# Substitutions in a minibinder against ribosomal protein bL12

The target was large ribosomal subunit protein bL12 from unclassified Candidatus Saccharibacteria.

Target sequence: MKVEAQAEATNSTDEKSSSNKKKSADIPKEFASLVKELDKLSTLEISQFVKFLEEHWGVSAAAPAAAAAAAPGGSADGVPAEDQKSEYDVILKDPGAQKVAVIKAVKDVTGLGLGEAKAIVDGAPKTVKEKVSKEEAEEAKKALEAAGASVELS

Starting binder, 91 residues: SKKKLLIILKIIKKALERIEEKFFDKVEKIQKEIQKLKKEAKKGNGEAAAKIRKKIEELAEEIDKLFDKYIKIEREIKKIIKIIKKLIKAQ

Co-folded model of the target and the binder:
């Protein structure tokens, strides 16, 4: 491999103008060829590159352990599927009072970016998922309702 | 080189998760303050309630600014992830 080192990682300098709280404003001028050399770097240097990006964006990779997402056990409802709809749309009717929590839930359910999830919640009533199975639709509905939203399956 | 790329990908994905957690923690705290102030504004009338409503508006603007900032950051990190994933497939 050839890597397109076309500055996609660096062209977001506009984000820097809004976050003026960091001292790591220096960006190497040699980003154009830096990608080729990443393949030759040690694991330590790769970690330093990621830390540089975190500092550049004013964030930290240090985390508390165990963000306990631990509810994988889907409730296995034996819902009969005959003559019922086999594809459902999940519609966000109203985000309720906890708009931020609903945005997070929409992002988690759809896998969309934060901006797209916010647009869906801001534009409610709006379809969150289309033509999904009943099980997927019910799981999405549960997650959105747990965040405080009003959801309709159709 | 595939091993190196997988390590980078894992670190960057983990960094994105932490960024999201901190962002949501911050905005959720502001949202709770807005809810508290909304309850106080409903109890009152006149100038005191108007001051509370103005503060609510200021907090809502802060949330919007935080969203704008972190949406840009998320997009840049996802671009990097996409590039690294392409490089891994090319290995």
């Amino acid at each position: 491999m050839k890597v397109e080192a076309q500055a996609e990682a660096t062209n977001s300098t506009d984000e820097k103008s809004s976050s003026n709280k960091k001292k790591s404003a220096d960006i190497p001028k040699e980003f154009a060829s830096l990608v080729k050399e990443l393949d030759k770097l040690s694991t330590l240097e790769i970690s330093q590159f990621v830390k540089f990006l975190e500092e550049h964006w004013g964030v930290s990779a240090a985390a508390p352990a165990a963000a306990a997402a631990a509810a994988p056990g889907g409730s296995a409802d034996g819902v009969p599927a005959e003559d019922q709809k086999s594809e459902y749309d999940v519609i966000l009717k109203d985000p309720g009072a906890q708009k931020v929590a609903v945005i997070k839930a929409v992002k988690d359910v759809t896998g969309l970016g934060l901006g797209e999830a916010k647009a869906i919640v801001d534009g409610a009533p709006k379809t969150v998922k289309e033509k999904v199975s009943k099980e997927e639709a019910e799981e999405a509905k549960k997650a959105l309702e747990a965040a405080g939203a009003s959801v309709e399956l159709s | 080189s595939k091993k190196k790329l997988l390590i980078i990908l894992k670190i960057i994905k983990k960094a994105l998760e932490r960024i999201e957690e901190k962002f949501f923690d911050k905005v959720e705290k502001i949202q709770k303050e807005i809810q508290k102030l909304k309850k106080e504004a409903k109890k009152g009338n006149g100038e005191a309630a108007a001051k509370i409503r103005k503060k609510i508006e200021e907090l809502a603007e802060e949330i919007d600014k935080l969203f704008d900032k972190y949406i840009k950051i998320e997009r840049e990190i996802k671009k990097i992830i996409k590039i690294i994933k392409k490089l891994i497939k090319a290995q």

All structures and binding outcomes here were computed by a predictive model rather than measured.

## Glutamate 74 to lysine, isoleucine 77 to proline

In the binder's second helix, Glu74 formed a salt bridge with target Lys107, touched Gly113 and Leu114, and hydrogen-bonded to the Leu114 backbone. Ile77 rested on target Trp57. If both were replaced, the model predicted, the binder would bind worse.

No reliable pose emerged. Lysine may have repelled Lys107, and proline may have disrupted the helix.

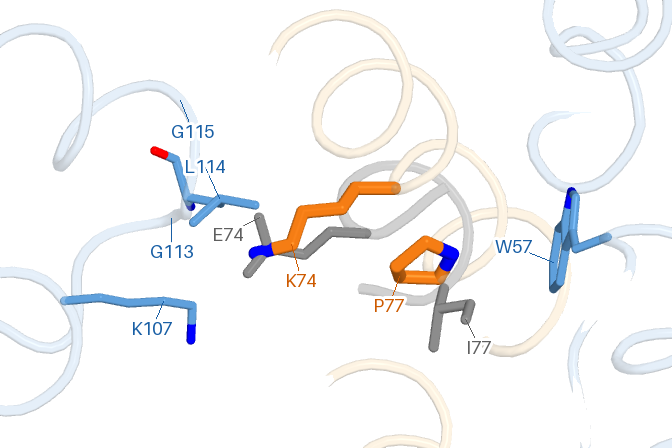
Glutamate 74 to lysine and isoleucine 77 to proline, overlaid on the earlier pose, with old side chains gray, new ones orange and target residues, including Trp57, Lys107 and Leu114, blue. Each close-up shows one of several predicted models, with close polar atoms joined by dashes; the text goes by what most predictions agree on, which may be fewer bonds.

## Isoleucine 12 to valine, isoleucine 77 to alanine

Ile12, in the binder's first helix, lay against target Val50, and Ile77 against Trp57. If both were shortened, binding would probably be unchanged, according to the model.

Val12 lost the contact, while Ala77 still reached Trp57. Neither isoleucine's bulk seemed essential. The starting design remained the running best.

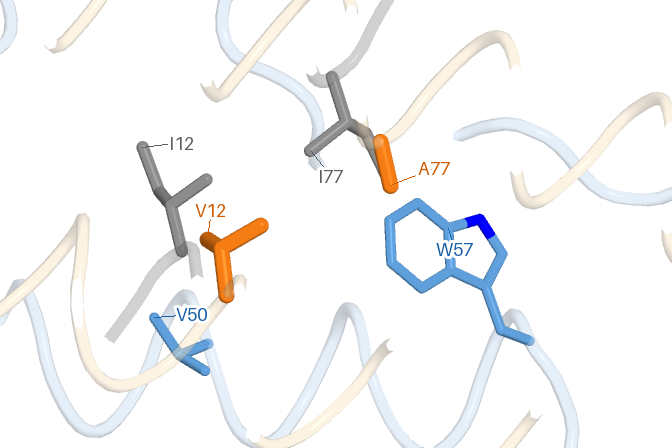
Isoleucine 12 to valine and isoleucine 77 to alanine, with target Val50 and Trp57.

## Alanine 15 to leucine, glutamine 35 to asparagine

Along the first helix, Ala15 touched target Glu54, and Gln35 hydrogen-bonded to the backbone of target Ala97. Under these substitutions, predicted binding was better, and the mutant became the running best.

The pose shifted: Leu15 grazed target Leu38, Asn35 kept the hydrogen bond, and binder Lys4 stopped packing against Leu41 and Ile46. Leucine may have suited the nonpolar surroundings, but the contacts did not clearly explain the gain.

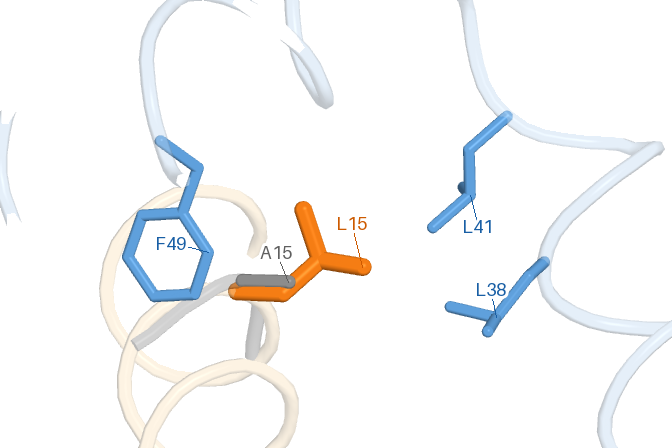
Alanine 15 to leucine near target Leu38, Leu41 and Phe49, with the old binder overlaid on the new pose.

## Lysine 14 to arginine, glutamate 20 to arginine

Binder Lys14 had no lasting target contact, while Glu20 lay against target Lys107 in a salt bridge. With both arginines in place, the target was predicted to be engaged far worse than by the running best.

The model found no dependable pose. Repulsion between Arg20 and Lys107 was plausible, though Arg14 could have contributed.

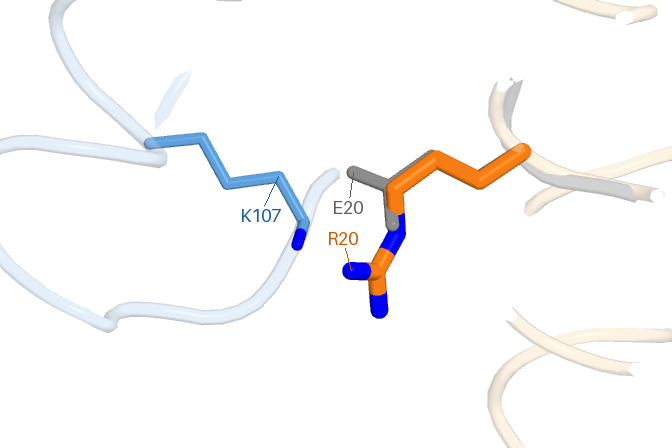
Glutamate 20 to arginine beside target Lys107, overlaid on the earlier pose.

## Glutamate 74 to threonine, leucine 87 to tyrosine

Binder Glu74 held target Lys107, Gly113 and Leu114, whereas Leu87, late in the second helix, had no regular partner. If both were changed, the binder was expected to bind about equally well.

Thr74 only brushed Leu114, and Tyr87 met target Val35. As the pose shifted, binder Phe24 and Glu28 left Val100, the former packing against Lys107 and the latter pairing with Lys104. These gains may have offset the lost salt bridge. Neither substitution was kept.

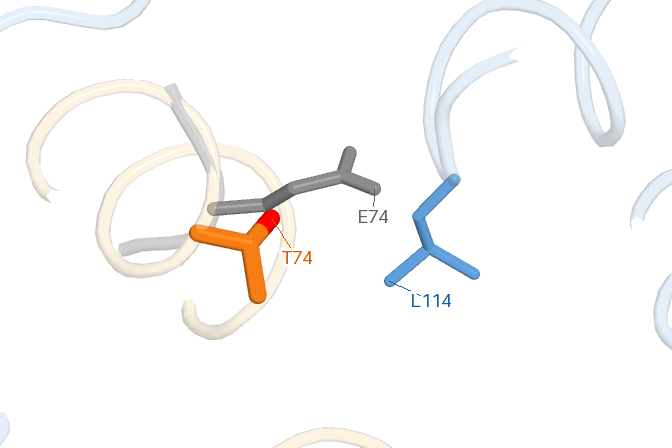
Glutamate 74 to threonine beside target Leu114, with the old binder overlaid on the new pose.

## Leucine 15 to methionine, phenylalanine 23 to tyrosine

Binder Leu15 grazed target Leu38, and Phe23 leaned on target Leu114. If these substitutions were made, modelled binding would probably be severely compromised.

No trustworthy pose remained. Tyrosine's hydroxyl may have been costly to bury against Leu114, but the flexible methionine could also have been responsible.

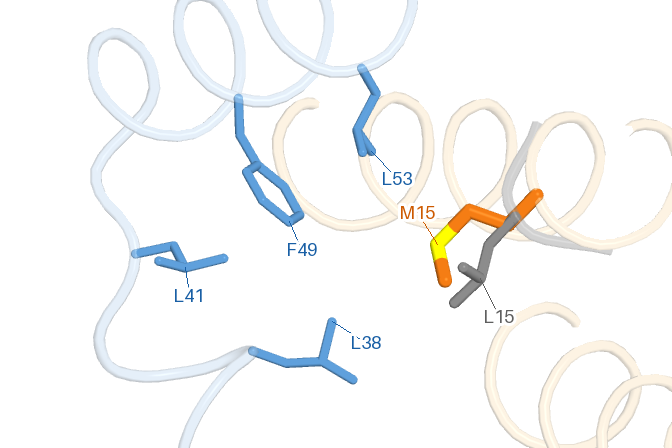
Leucine 15 to methionine, with target Leu38, Leu41, Phe49 and Leu53.

## Asparagine 35 to histidine, leucine 87 to serine

Binder Asn35 hydrogen-bonded to the target's Ala97 backbone, and Leu87 had no stable contact. Under this pair, computed binding was worse.

In a shifted pose, His35 lost its partner, Ser87 skimmed target Val59, and binder Glu28 left Val100. The ring may have been unable to reproduce the amide's hydrogen bond, although serine's share was unknown.

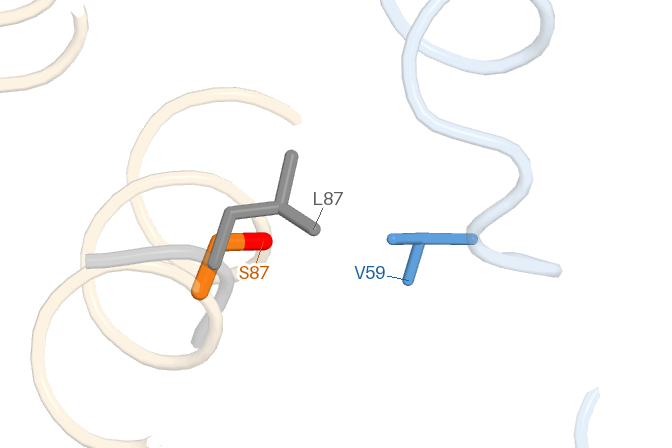
Leucine 87 to serine near target Val59, with the old binder overlaid on the new pose.

## Isoleucine 8 to leucine, leucine 87 to alanine

Neither Ile8 nor Leu87 consistently touched the target in the running best. With both substitutions in place, predicted engagement was about the same.

Both new residues reached target Trp57, and the shift brought binder Ile7 onto target Pro28 and binder Ile11 onto target Ile27 and Phe31. This extra nonpolar contact brought no evident benefit, and the mutant was set aside.

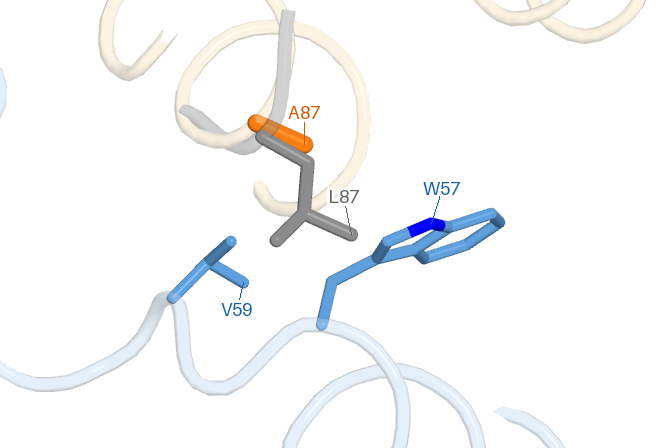
Leucine 87 to alanine near target Trp57 and Val59, with the old binder overlaid on the new pose.

## Asparagine 35 to tyrosine, aspartate 64 to tryptophan

Binder Asn35 bonded to the target's Ala97 backbone, and Asp64, in the second helix, paired with target Lys118. If both became aromatic, the binder was predicted to bind worse.

Tyr35 made no lasting contact, while Trp64 spread over Lys99, Val100, Ile103 and Lys118. The shifted binder gained packing through Leu15, Phe67 and Ile71, but Phe24 and Glu28 left Val100 and Glu74 lost its salt bridge. The added bulk apparently did not repay the lost interactions.

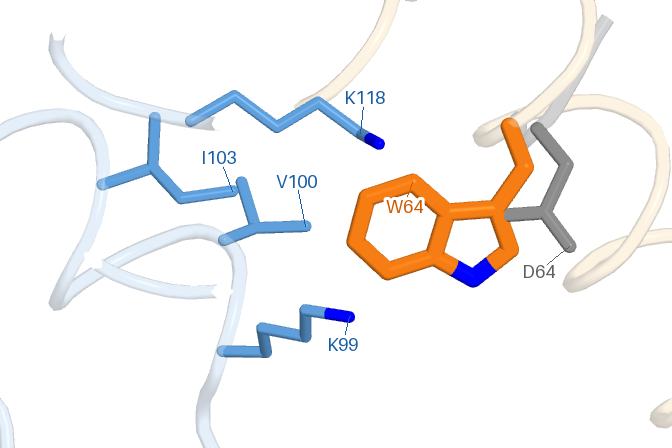
Aspartate 64 to tryptophan with target Lys99, Val100, Ile103 and Lys118, the old binder overlaid on the new pose.

## Phenylalanine 67 to leucine, glutamate 74 to leucine

Binder Phe67 sat against target Ile103, Leu114 and Lys118, and Glu74 held Lys107, Gly113 and Leu114. If both were made leucine, binding would probably be badly compromised, by the model's estimate.

No credible pose appeared. Since threonine had been tolerated at 74, suspicion fell on losing the aromatic ring, but neither leucine was tested alone.

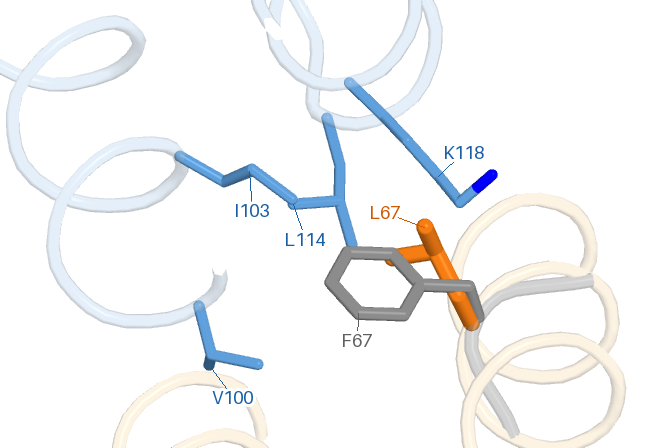
Phenylalanine 67 to leucine with target Val100, Ile103, Leu114 and Lys118, overlaid on the earlier pose.

## Isoleucine 8 to leucine, glutamate 20 to leucine

Binder Ile8 lacked a regular partner, and Glu20 formed a salt bridge with target Lys107. Under these substitutions, predicted binding was far better, and the mutant became the running best.

Leu8 settled on target Ile46, while Leu20 only brushed Lys107 and Leu114. The pose shifted, adding Ile103 and Lys107 to binder Phe24's partners, though binder Lys78 sat near the like-charged Lys107. Replacing glutamate may have let Phe24 seat more fully. Leu8 had brought no gain alongside Ala87, which hinted at Leu20 or the combination as the cause.

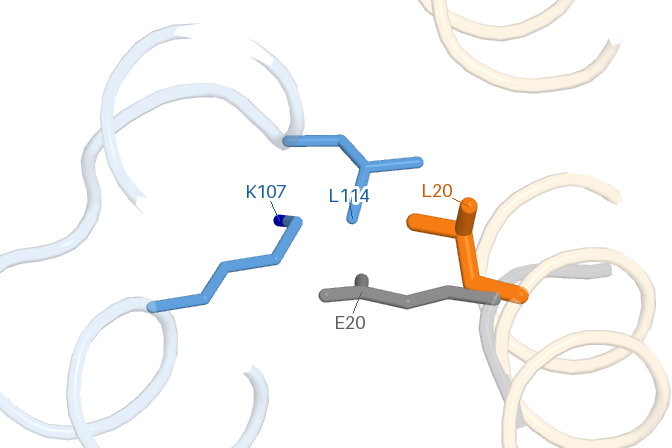
Glutamate 20 to leucine near target Lys107 and Leu114, with the old binder overlaid on the new pose.

## Lysine 4 to asparagine, glutamine 91 to histidine

Binder Lys4 hydrogen-bonded to the target's Leu41 backbone and touched Ile46, while the terminal Gln91 was free. With both substitutions in place, the target was engaged about as well in the prediction, and neither was kept.

The pose was different, and neither new residue held a contact. Lysine seemed dispensable here.

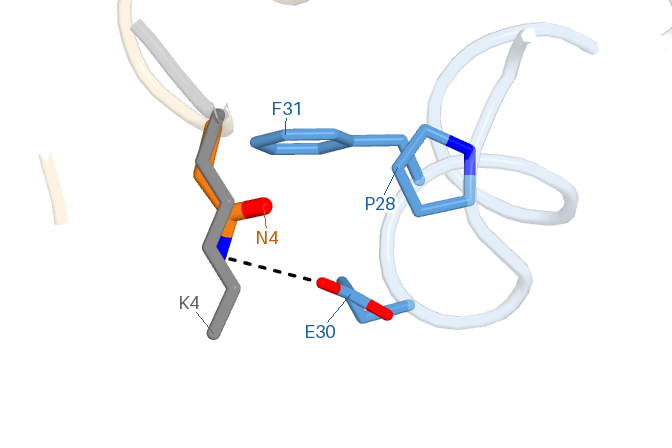
Lysine 4 to asparagine with target Pro28, Glu30 and Phe31, the old binder overlaid on the new pose.

## Lysine 22 to glutamine, isoleucine 83 to leucine

Neither binder residue touched the target consistently. If both were changed, the binder was expected to bind about equally well, so the running best stood.

The replacements also stayed clear, which probably explained the tolerance, although a shift cost binder Asn35 its packing against Ala97.

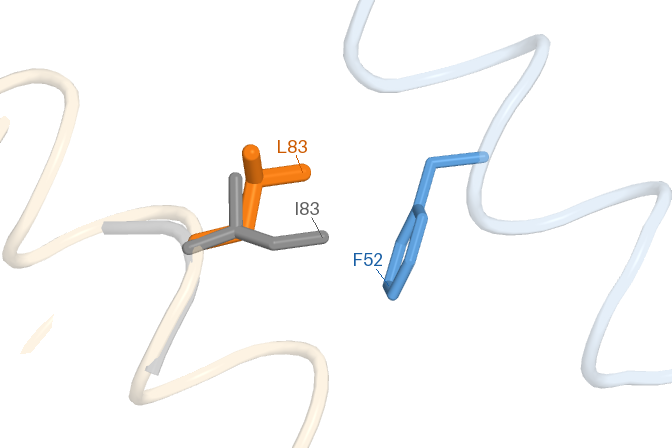
Isoleucine 83 to leucine with target Phe52, the old binder overlaid on the new pose.

## Isoleucine 63 to threonine, lysine 86 to leucine

Both second-helix residues lacked stable target contacts. If they were substituted, computed binding would probably be unaffected.

The pose shifted, but neither replacement found a partner, suggesting that polarity here mattered little. Neither was retained.

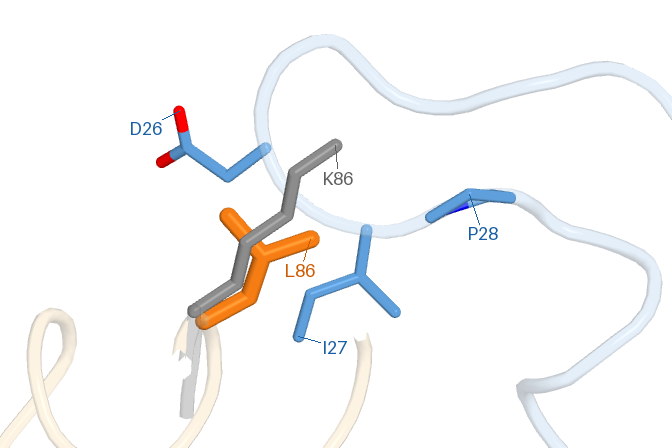
Lysine 86 to leucine with target Asp26, Ile27 and Pro28, the old binder overlaid on the new pose.

## Lysine 4 to asparagine, lysine 79 to phenylalanine

Binder Lys4 contacted target Leu41 and Ile46, and Lys79 had no regular partner. Under this pair, modelled binding was about the same, leaving the running best in place.

This time Asn4 preserved both interactions, as a hydrogen-bonding amide can. In the shifted pose, Phe79 met target Phe31, and binder Leu8 and Ile19 reached Phe49 and Trp57, respectively. The contacts did not explain the absence of a gain.

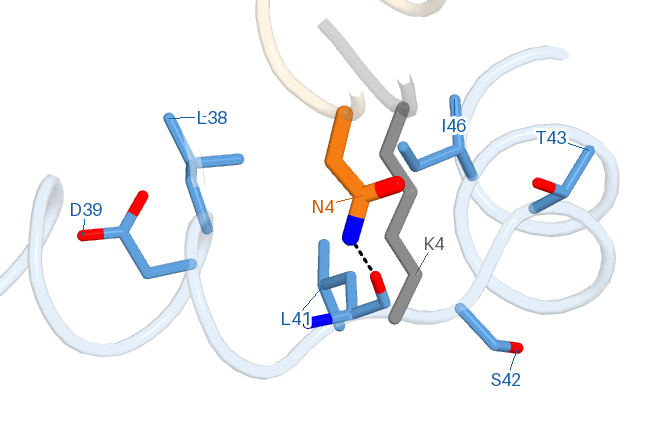
Lysine 4 to asparagine among target residues including Asp39, Leu41 and Ile46.

## Isoleucine 7 to leucine, arginine 18 to glutamine

Binder Ile7 grazed target Thr43, and Arg18 had no lasting contact. With both substitutions in place, predicted engagement matched the running best, and neither was adopted.

In a different pose, Leu7 brushed target Asp26 and Gln18 stayed free. Both positions appeared peripheral.

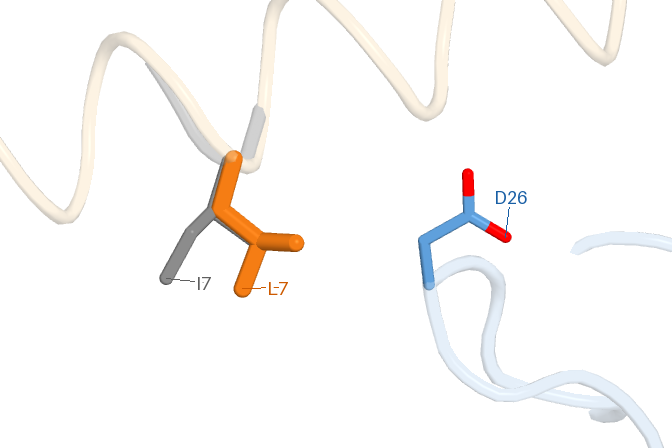
Isoleucine 7 to leucine near target Asp26, with the old binder overlaid on the new pose.

## The final design

The overall best carried Leu8, Leu15, Leu20 and Asn35. It had a confidently modelled interface and was predicted to bind far better than the starting design.

Final sequence: SKKKLLILLKIIKKLLERILEKFFDKVEKIQKEINKLKKEAKKGNGEAAAKIRKKIEELAEEIDKLFDKYIKIEREIKKIIKIIKKLIKAQ

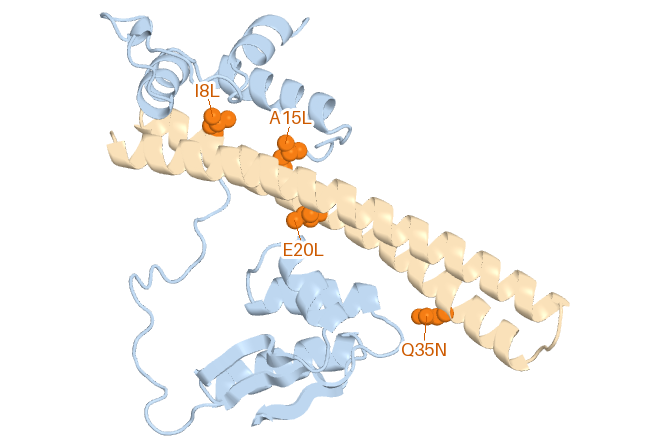
The final complex, with the target pale blue, the binder pale orange and side chains differing from the start as orange spheres.

## What the target wanted from a binder

The predictions favored nonpolar cover over target Val100, Ile103 and Leu114, supplied by binder Phe23, Phe24, Val27, Phe67 and Ile71, with Glu28 and Gln31 also against Val100. Aliphatic binder residues Leu8, Ile11 and Leu15 covered target Ile46, Val50 and Trp57, respectively, though contacts there varied with the pose.

Among polar contacts, the predictions favored an amide at binder position 35 for the Ala97 backbone. Near target Lys107, the best design combined neutral leucine at 20 with glutamate at 74, where threonine was also tolerated. Position 4 accepted lysine or asparagine.

Because substitutions came in pairs, the cautions remained inferences. The predictions argued against positive charge at binder positions 20 or 74, proline at 77, rings at 35, tryptophan at 64, and replacing Phe23 or Phe67. Extra nonpolar contact alone did not reliably improve predicted binding.